Mutational analysis of a nanobody modelled against a RelE/ParE family toxin

The starting design was a 115-residue nanobody (VHH) that lay across the strands of its target, a type II toxin-antitoxin system RelE/ParE family toxin from a Chloroflexota bacterium. All structures were computed, and every statement about binding rests on a predicted rating of the interface rather than a measurement. Residues are numbered sequentially along each chain, not by an antibody scheme.

Target sequence: MSYHVEVTPPARKEIETLPGYVRAQARQLIGDLRLDPKPPRAVKLRDKPDIYRIWLATRWRIAYKVDEEAKQVLILRVRLKERIDY

Starting nanobody sequence: QVQLQESGGGLVQPGGSLRLSCAASGSTSGIDAMGWYRQPPGKQREWVATILSSGRISYADSVKGRFAISRDNAKNTVYLQMNDLKPEDTAVYYCNAVQDLSQSWGQGTQVTVSS

The nanobody's CDR1 and CDR2 covered the target's N-terminal stretch from Glu6 to Pro10. CDR3 reached the target's Lys48 and the strand residues Lys65, Leu74, Leu76, Arg77 and Arg79. The framework also took part, with Tyr37 hydrogen bonding to the target's Lys65 and Gln72, and Arg45 forming salt bridges with its Asp67 and Glu69. In each round, nanobody mutations were applied to the best design so far, called the working design.

Round 1 tested T50V/S54I/L101Y. In CDR2, Thr50 had hydrogen bonded to the target's Glu6 and Ser54 had rested on Pro9, while Leu101 in CDR3 had packed against Lys48, Leu76 and Arg77. The variant was predicted to perform far worse than the working design, and no reliable pose emerged. Valine lacks the hydroxyl that engaged Glu6, and tyrosine may have fitted poorly in the leucine's place.

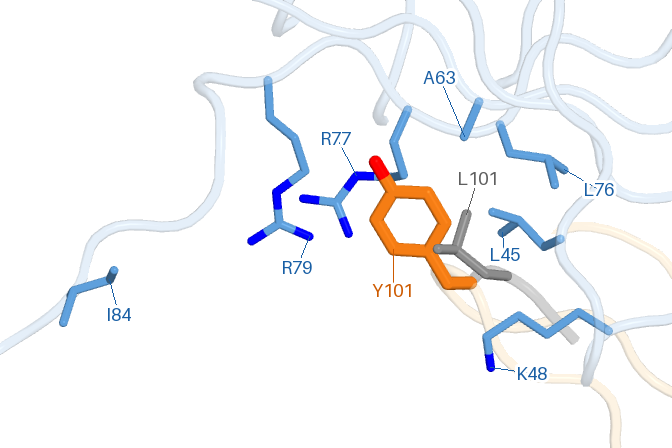
L101Y near target Lys48, Leu76 and Arg77, with the old side chain in gray, the new one in orange and target residues in blue. These views use one predicted model apiece and draw its polar contacts as dashes; a bond that most other predictions lack is treated as absent in the text.

Round 2 introduced L52Q/S58T in CDR2, where Leu52 had packed on the target's Pro9 and Ser58 had hydrogen bonded to Glu6. By the model's reckoning, the variant was a stronger binder, and it became the working design. Gln52 stayed against Pro9 and added a hydrogen bond to the backbone of Val7, while Thr58 kept the bond to Glu6 and also packed against it. Both mutations thus added to an existing contact, and either could have supplied the gain.

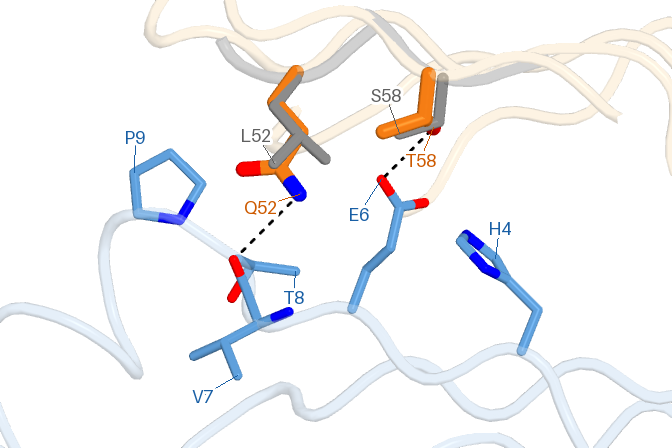
L52Q/S58T beside target Glu6, Val7 and Pro9.

Round 3 combined S53E/V98T. Ser53 in CDR2 had only grazed the target's Pro9, and Val98 in CDR3 had packed on Leu74. With these mutations applied, predicted binding was greatly reduced, and the model could not place the nanobody with confidence. A charge beside proline and a hydroxyl against leucine may both have been poor matches for nonpolar surface.

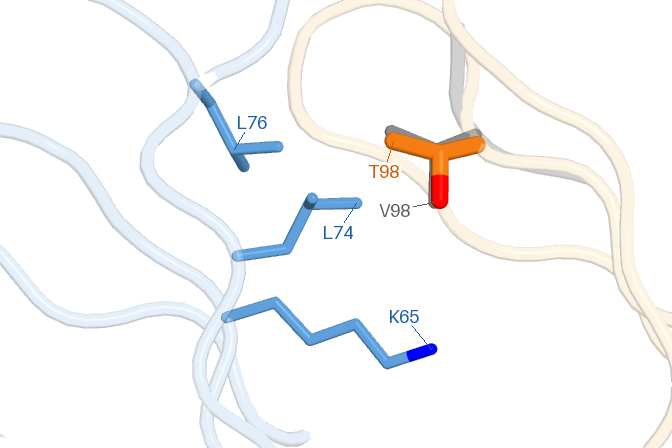
V98T near target Lys65, Leu74 and Leu76, with the variant laid onto the earlier design's pose.

Round 4 tested Q52K/D100F/Q103I. Gln52 had bonded to the target's Val7 backbone, and in CDR3, Asp100 had formed salt bridges with Arg77 and Arg79 and Gln103 had hydrogen bonded to Lys65. The variant lost much of its predicted affinity and had no dependable pose. Several polar interactions were disturbed together, so the loss could not be assigned to any one.

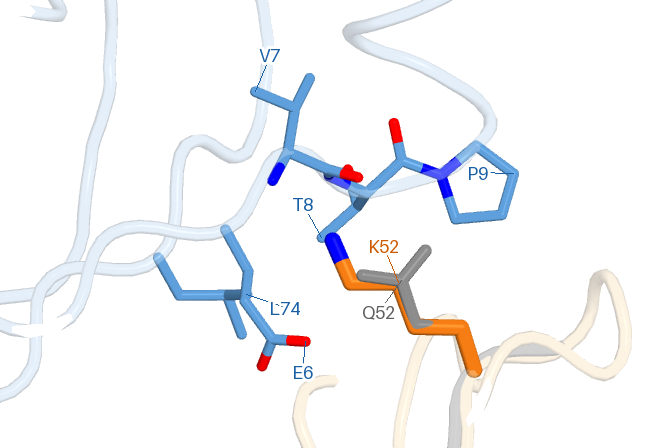
Q52K near target Glu6, Val7 and Pro9, superposed on the earlier design's pose.

Round 5 introduced D32S/S54W. Asp32 in CDR1 had packed on the target's Pro10, and Ser54 by now made only slight contact with Pro9. The model suggested that the pair rendered the nanobody far less potent at binding. Trp54 packed on Glu6, Thr8 and Pro9, but Ser32 left Pro10 and the pose shifted, with framework Tyr37 trading its hydrogen bonds to Lys65 and Gln72 for one to Asp67. The bulky indole may have gained its contacts by displacing the rest of the interface.

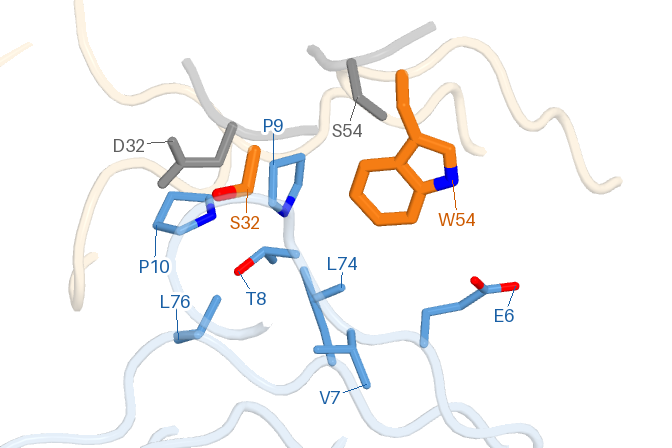
D32S/S54W beside target Glu6, Thr8, Pro9 and Pro10.

Round 6 paired D32G/A33Y in CDR1, where Asp32 had lain on the target's Pro10 and Ala33 had scarcely reached Leu74. The variant was predicted to perform worse than the working design. Tyr33 hydrogen bonded to Gln72 and packed on Leu74, but Gly32 merely brushed Pro9. Elsewhere, Gln52 gained a bond to Glu6, while Tyr37 lost its bond to Lys65 and Asp100 its salt bridge to Arg79. The losses apparently outweighed the gains.

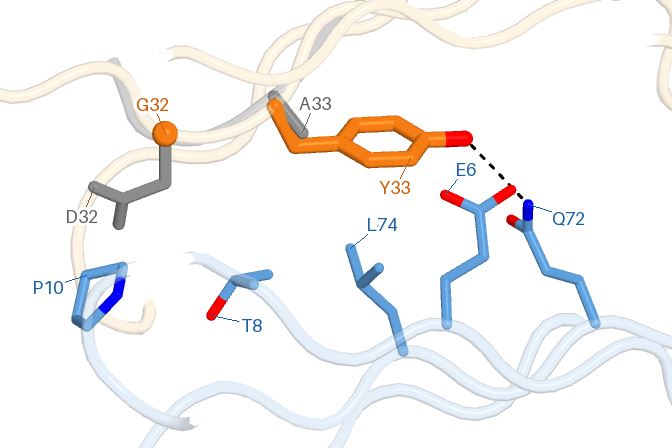
D32G/A33Y near target Pro10, Gln72 and Leu74.

Round 7 tested D32E/R56G/T58V. Asp32 had contacted the target's Pro10, Arg56 in CDR2 had sat near the like-charged Arg12, and Thr58 had bonded to Glu6. By the model's reckoning, this was a far weaker binder, with no trustworthy pose. Valine has threonine's shape without its hydroxyl, so the lost bond to Glu6 was one plausible cause, and any relief of charge repulsion did not compensate.

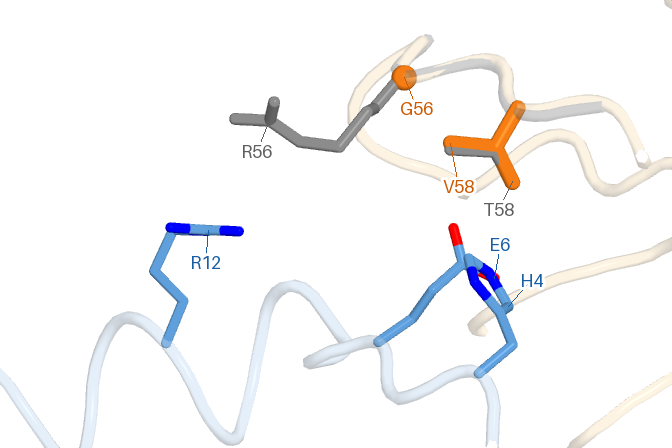
R56G/T58V near target His4, Glu6 and Arg12, with the variant laid onto the earlier design's pose.

Round 8 combined S53E/L101K, replacing a serine at the fringe of the target's Pro9 and the leucine set against Lys48, Leu76 and Arg77. With both applied, computed binding fell sharply and the pose was uncertain. Lys101 would bring positive charge into an already basic site, although S53E, shared with round 3, could equally have been responsible.

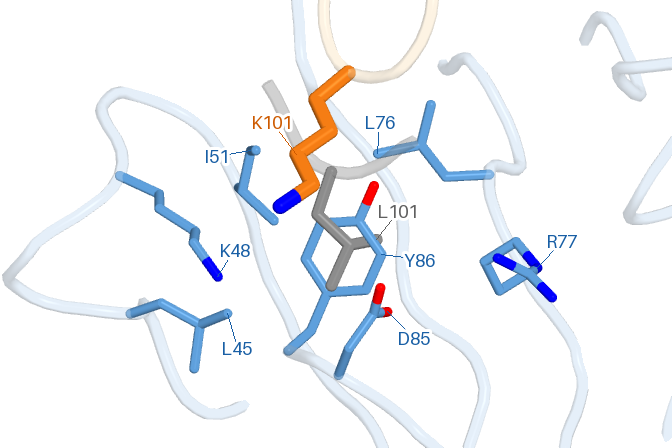
L101K among target Lys48, Leu76 and Arg77.

Round 9 introduced D32K/T50R, at the residues that had packed on the target's Pro10 and hydrogen bonded to Glu6, respectively. The variant suffered a large loss of predicted affinity and could not be reliably positioned. Arginine can pair with glutamate but may have been too long for this spot, and Lys32 reversed a charge within possible reach of the target's Arg77.

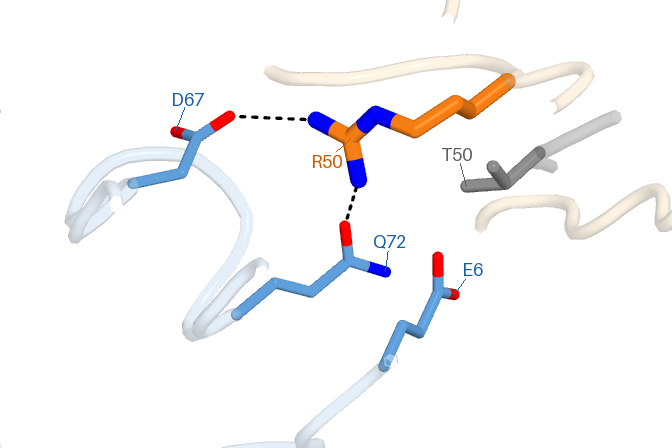
T50R near target Glu6, Asp67 and Gln72.

Round 10 tested Q52I/S54G/Q103S. Gln52 had engaged the target's Val7 and Pro9, Ser54 had skimmed Pro9, and Gln103 had bonded to and packed against Lys65. The prediction was that these mutations made the nanobody far less potent at binding. Ile52 packed on Glu6, Thr8 and Leu74 instead, Gly54 remained marginal, and Ser103 hardly reached Lys65. Asp32 also left Pro10, and Tyr37 lost its bond to Gln72. Shortening residue 103 may have removed an anchor that the new packing could not replace.

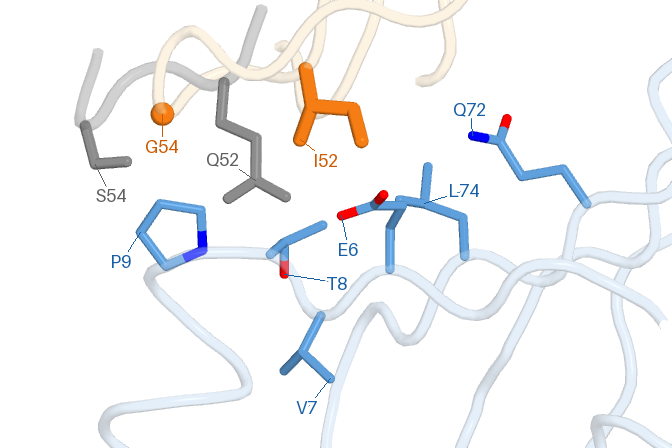
Q52I/S54G near target Glu6, Thr8, Pro9 and Leu74.

Round 11 paired M34I/S102N. Met34 in CDR1 had made no consistent contact with the target, and Ser102 in CDR3 had hydrogen bonded to its Lys48. The variant was predicted to perform better than the working design and replaced it. Ile34 stayed out of the interface, Asn102 kept the Lys48 bond, and Tyr37 lost its bond to Lys65. These contacts did not explain the gain.

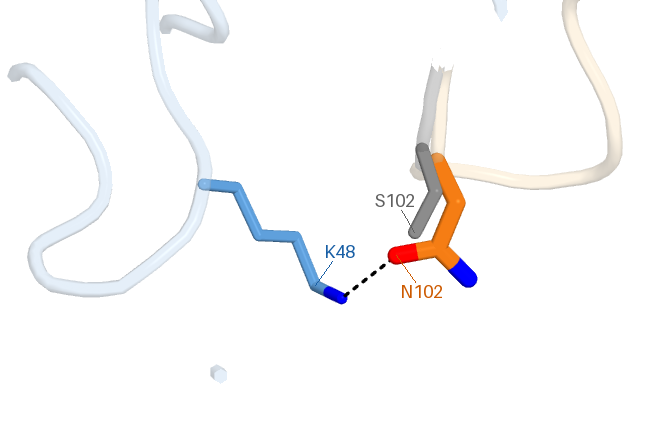
S102N beside target Lys48.

Round 12 introduced D32R/R56S, altering the aspartate on the target's Pro10 and the arginine near its Arg12. By the model's reckoning, the variant was a much weaker binder, and its placement was unresolved. As in round 7, removing the like charge at position 56 did not rescue a variant also mutated at 32, where arginine may have been repelled by the target's Arg77.

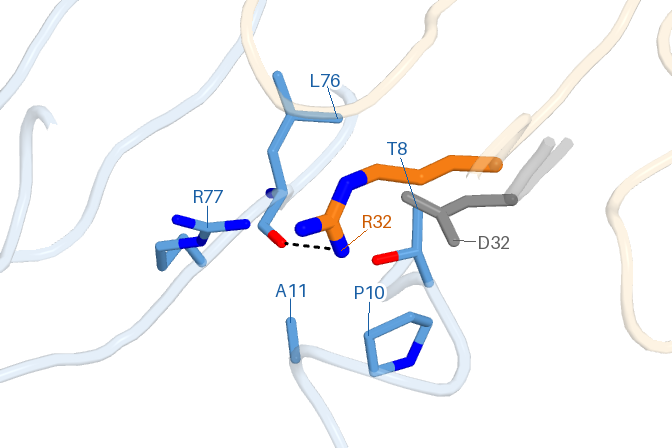
D32R near target Pro10, Leu76 and Arg77.

Round 13 tested Q52L/R56K, restoring leucine in place of the glutamine bonded to the target's Val7 backbone and changing the basic residue near Arg12. With these applied, predicted binding was greatly reduced. Leu52 packed only on Pro9, and Lys56 formed a salt bridge with Glu6 while remaining near Arg12. Thr50 lost its bond to Glu6, and framework Arg45 lost some of its hold on Glu69. The new salt bridge apparently did not offset these losses and that of the Val7 bond.

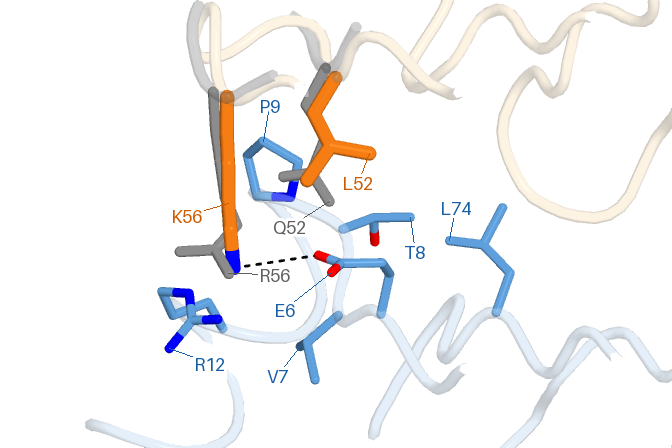
Q52L/R56K near target Glu6, Val7, Pro9 and Arg12.

Round 14 combined D32F/A33Y, again at the CDR1 residues lying on the target's Pro10 and just touching Leu74. The variant lost a great deal of predicted affinity. Phe32 packed on Thr8, Pro10 and Leu76, and Tyr33 engaged Gln72 and Leu74 as in round 6, while Thr58 stopped packing on Glu6. The contacts gave little explanation for so large a drop, though losing the aspartate's charge or crowding the loop might have contributed.

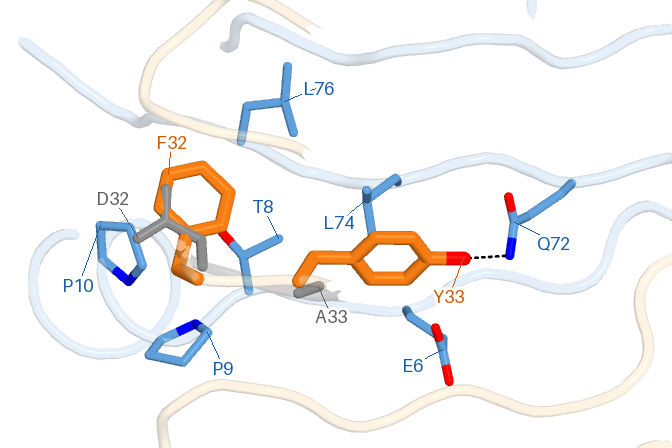
D32F/A33Y near target Thr8, Pro10, Gln72, Leu74 and Leu76.

Round 15 introduced Q52F/S54D/D100Y. Gln52 had contacted the target's Val7 and Pro9, Ser54 had lain at the edge of Pro9, and Asp100 had paired with Arg77 and Arg79. The model suggested that these mutations rendered the nanobody more potent at binding, and they were carried forward. Phe52 spread across Glu6, Thr8, Pro9 and Leu74, and Asp54 packed on Pro9. Tyr100 gave up the salt bridges but packed on Arg77 and Asp85 and hydrogen bonded to the Asp85 backbone. Arg56 now bonded to the Val7 backbone and Tyr37 regained Lys65, although Thr50 left Glu6. Broader packing, with the Val7 bond preserved by another residue, probably accounted for the gain, but no mutation was isolated.

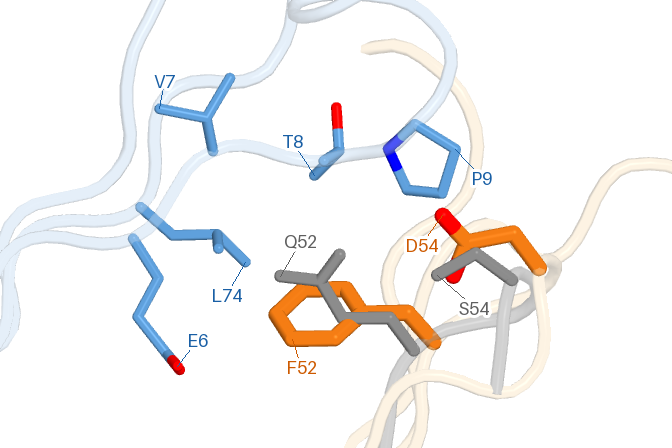
Q52F/S54D against target Glu6, Thr8, Pro9 and Leu74.

Round 16 tested T58L/L101V/Q103D. Thr58 had bonded to the target's Glu6, Leu101 had by now nestled among Lys48, Ala63, Leu76, Arg77, Ile84 and Tyr86, and Gln103 had bonded to Lys65 and the Pro49 backbone. The variant was predicted to perform far worse than the working design and gave no credible pose. Leucine lacks the hydroxyl for Glu6, valine may underfill the pocket, and aspartate, though complementary to Lys65, cannot normally donate a hydrogen bond to a backbone carbonyl.

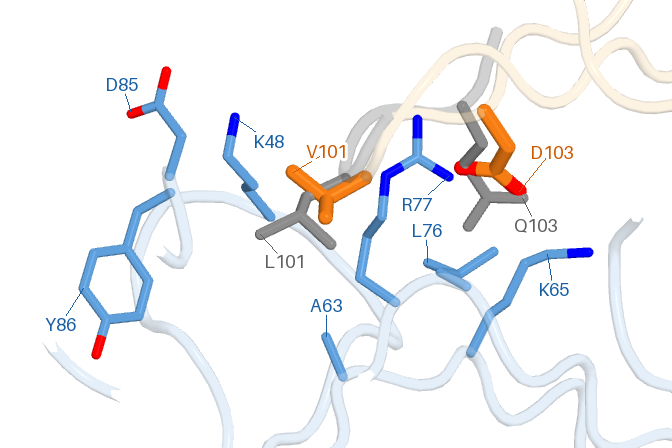
L101V/Q103D near target Lys48, Lys65, Leu76 and Tyr86.

The best design overall was that of round 15, which differed from the start by M34I/L52F/S54D/S58T/D100Y/S102N. It was predicted to bind far better than the starting design, with a confidently modelled interface.

Final nanobody sequence: QVQLQESGGGLVQPGGSLRLSCAASGSTSGIDAIGWYRQPPGKQREWVATIFSDGRITYADSVKGRFAISRDNAKNTVYLQMNDLKPEDTAVYYCNAVQYLNQSWGQGTQVTVSS

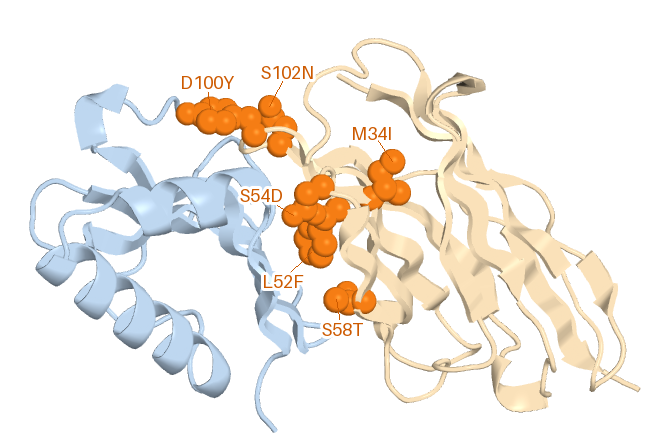
The final complex, with the target in pale blue, the nanobody in pale orange and side chains that differ from the start as orange spheres.

Because mutations were always tested in groups, the preferences at single positions remain inferences. Along the target's N-terminal stretch, the predictions favored an aromatic ring at nanobody position 52 covering Thr8, Pro9 and Leu74, a small residue such as aspartate at 54, a hydroxyl at 58 for Glu6, and Arg56 to engage Glu6 and the Val7 backbone. In CDR3, they favored valine at 98 against Leu74, tyrosine at 100 against Arg77 and Asp85, leucine at 101 in the pocket around Leu76, and neutral amides at 102 and 103 for Lys48 and Lys65. Framework Tyr37 and Arg45, never mutated, held the target's Lys65 to Gln72 region.

The predictions disfavored every variant that replaced the nanobody's Asp32, Thr50, Arg56, Leu101 or Gln103, as well as those with tyrosine at 33, glutamate at 53, a large hydrophobic residue at 54 or a purely aliphatic one at 58. Extra contacts were not enough in themselves, and the favored designs added packing while keeping polar partners for the target's Glu6, Val7 backbone, Lys48 and Lys65.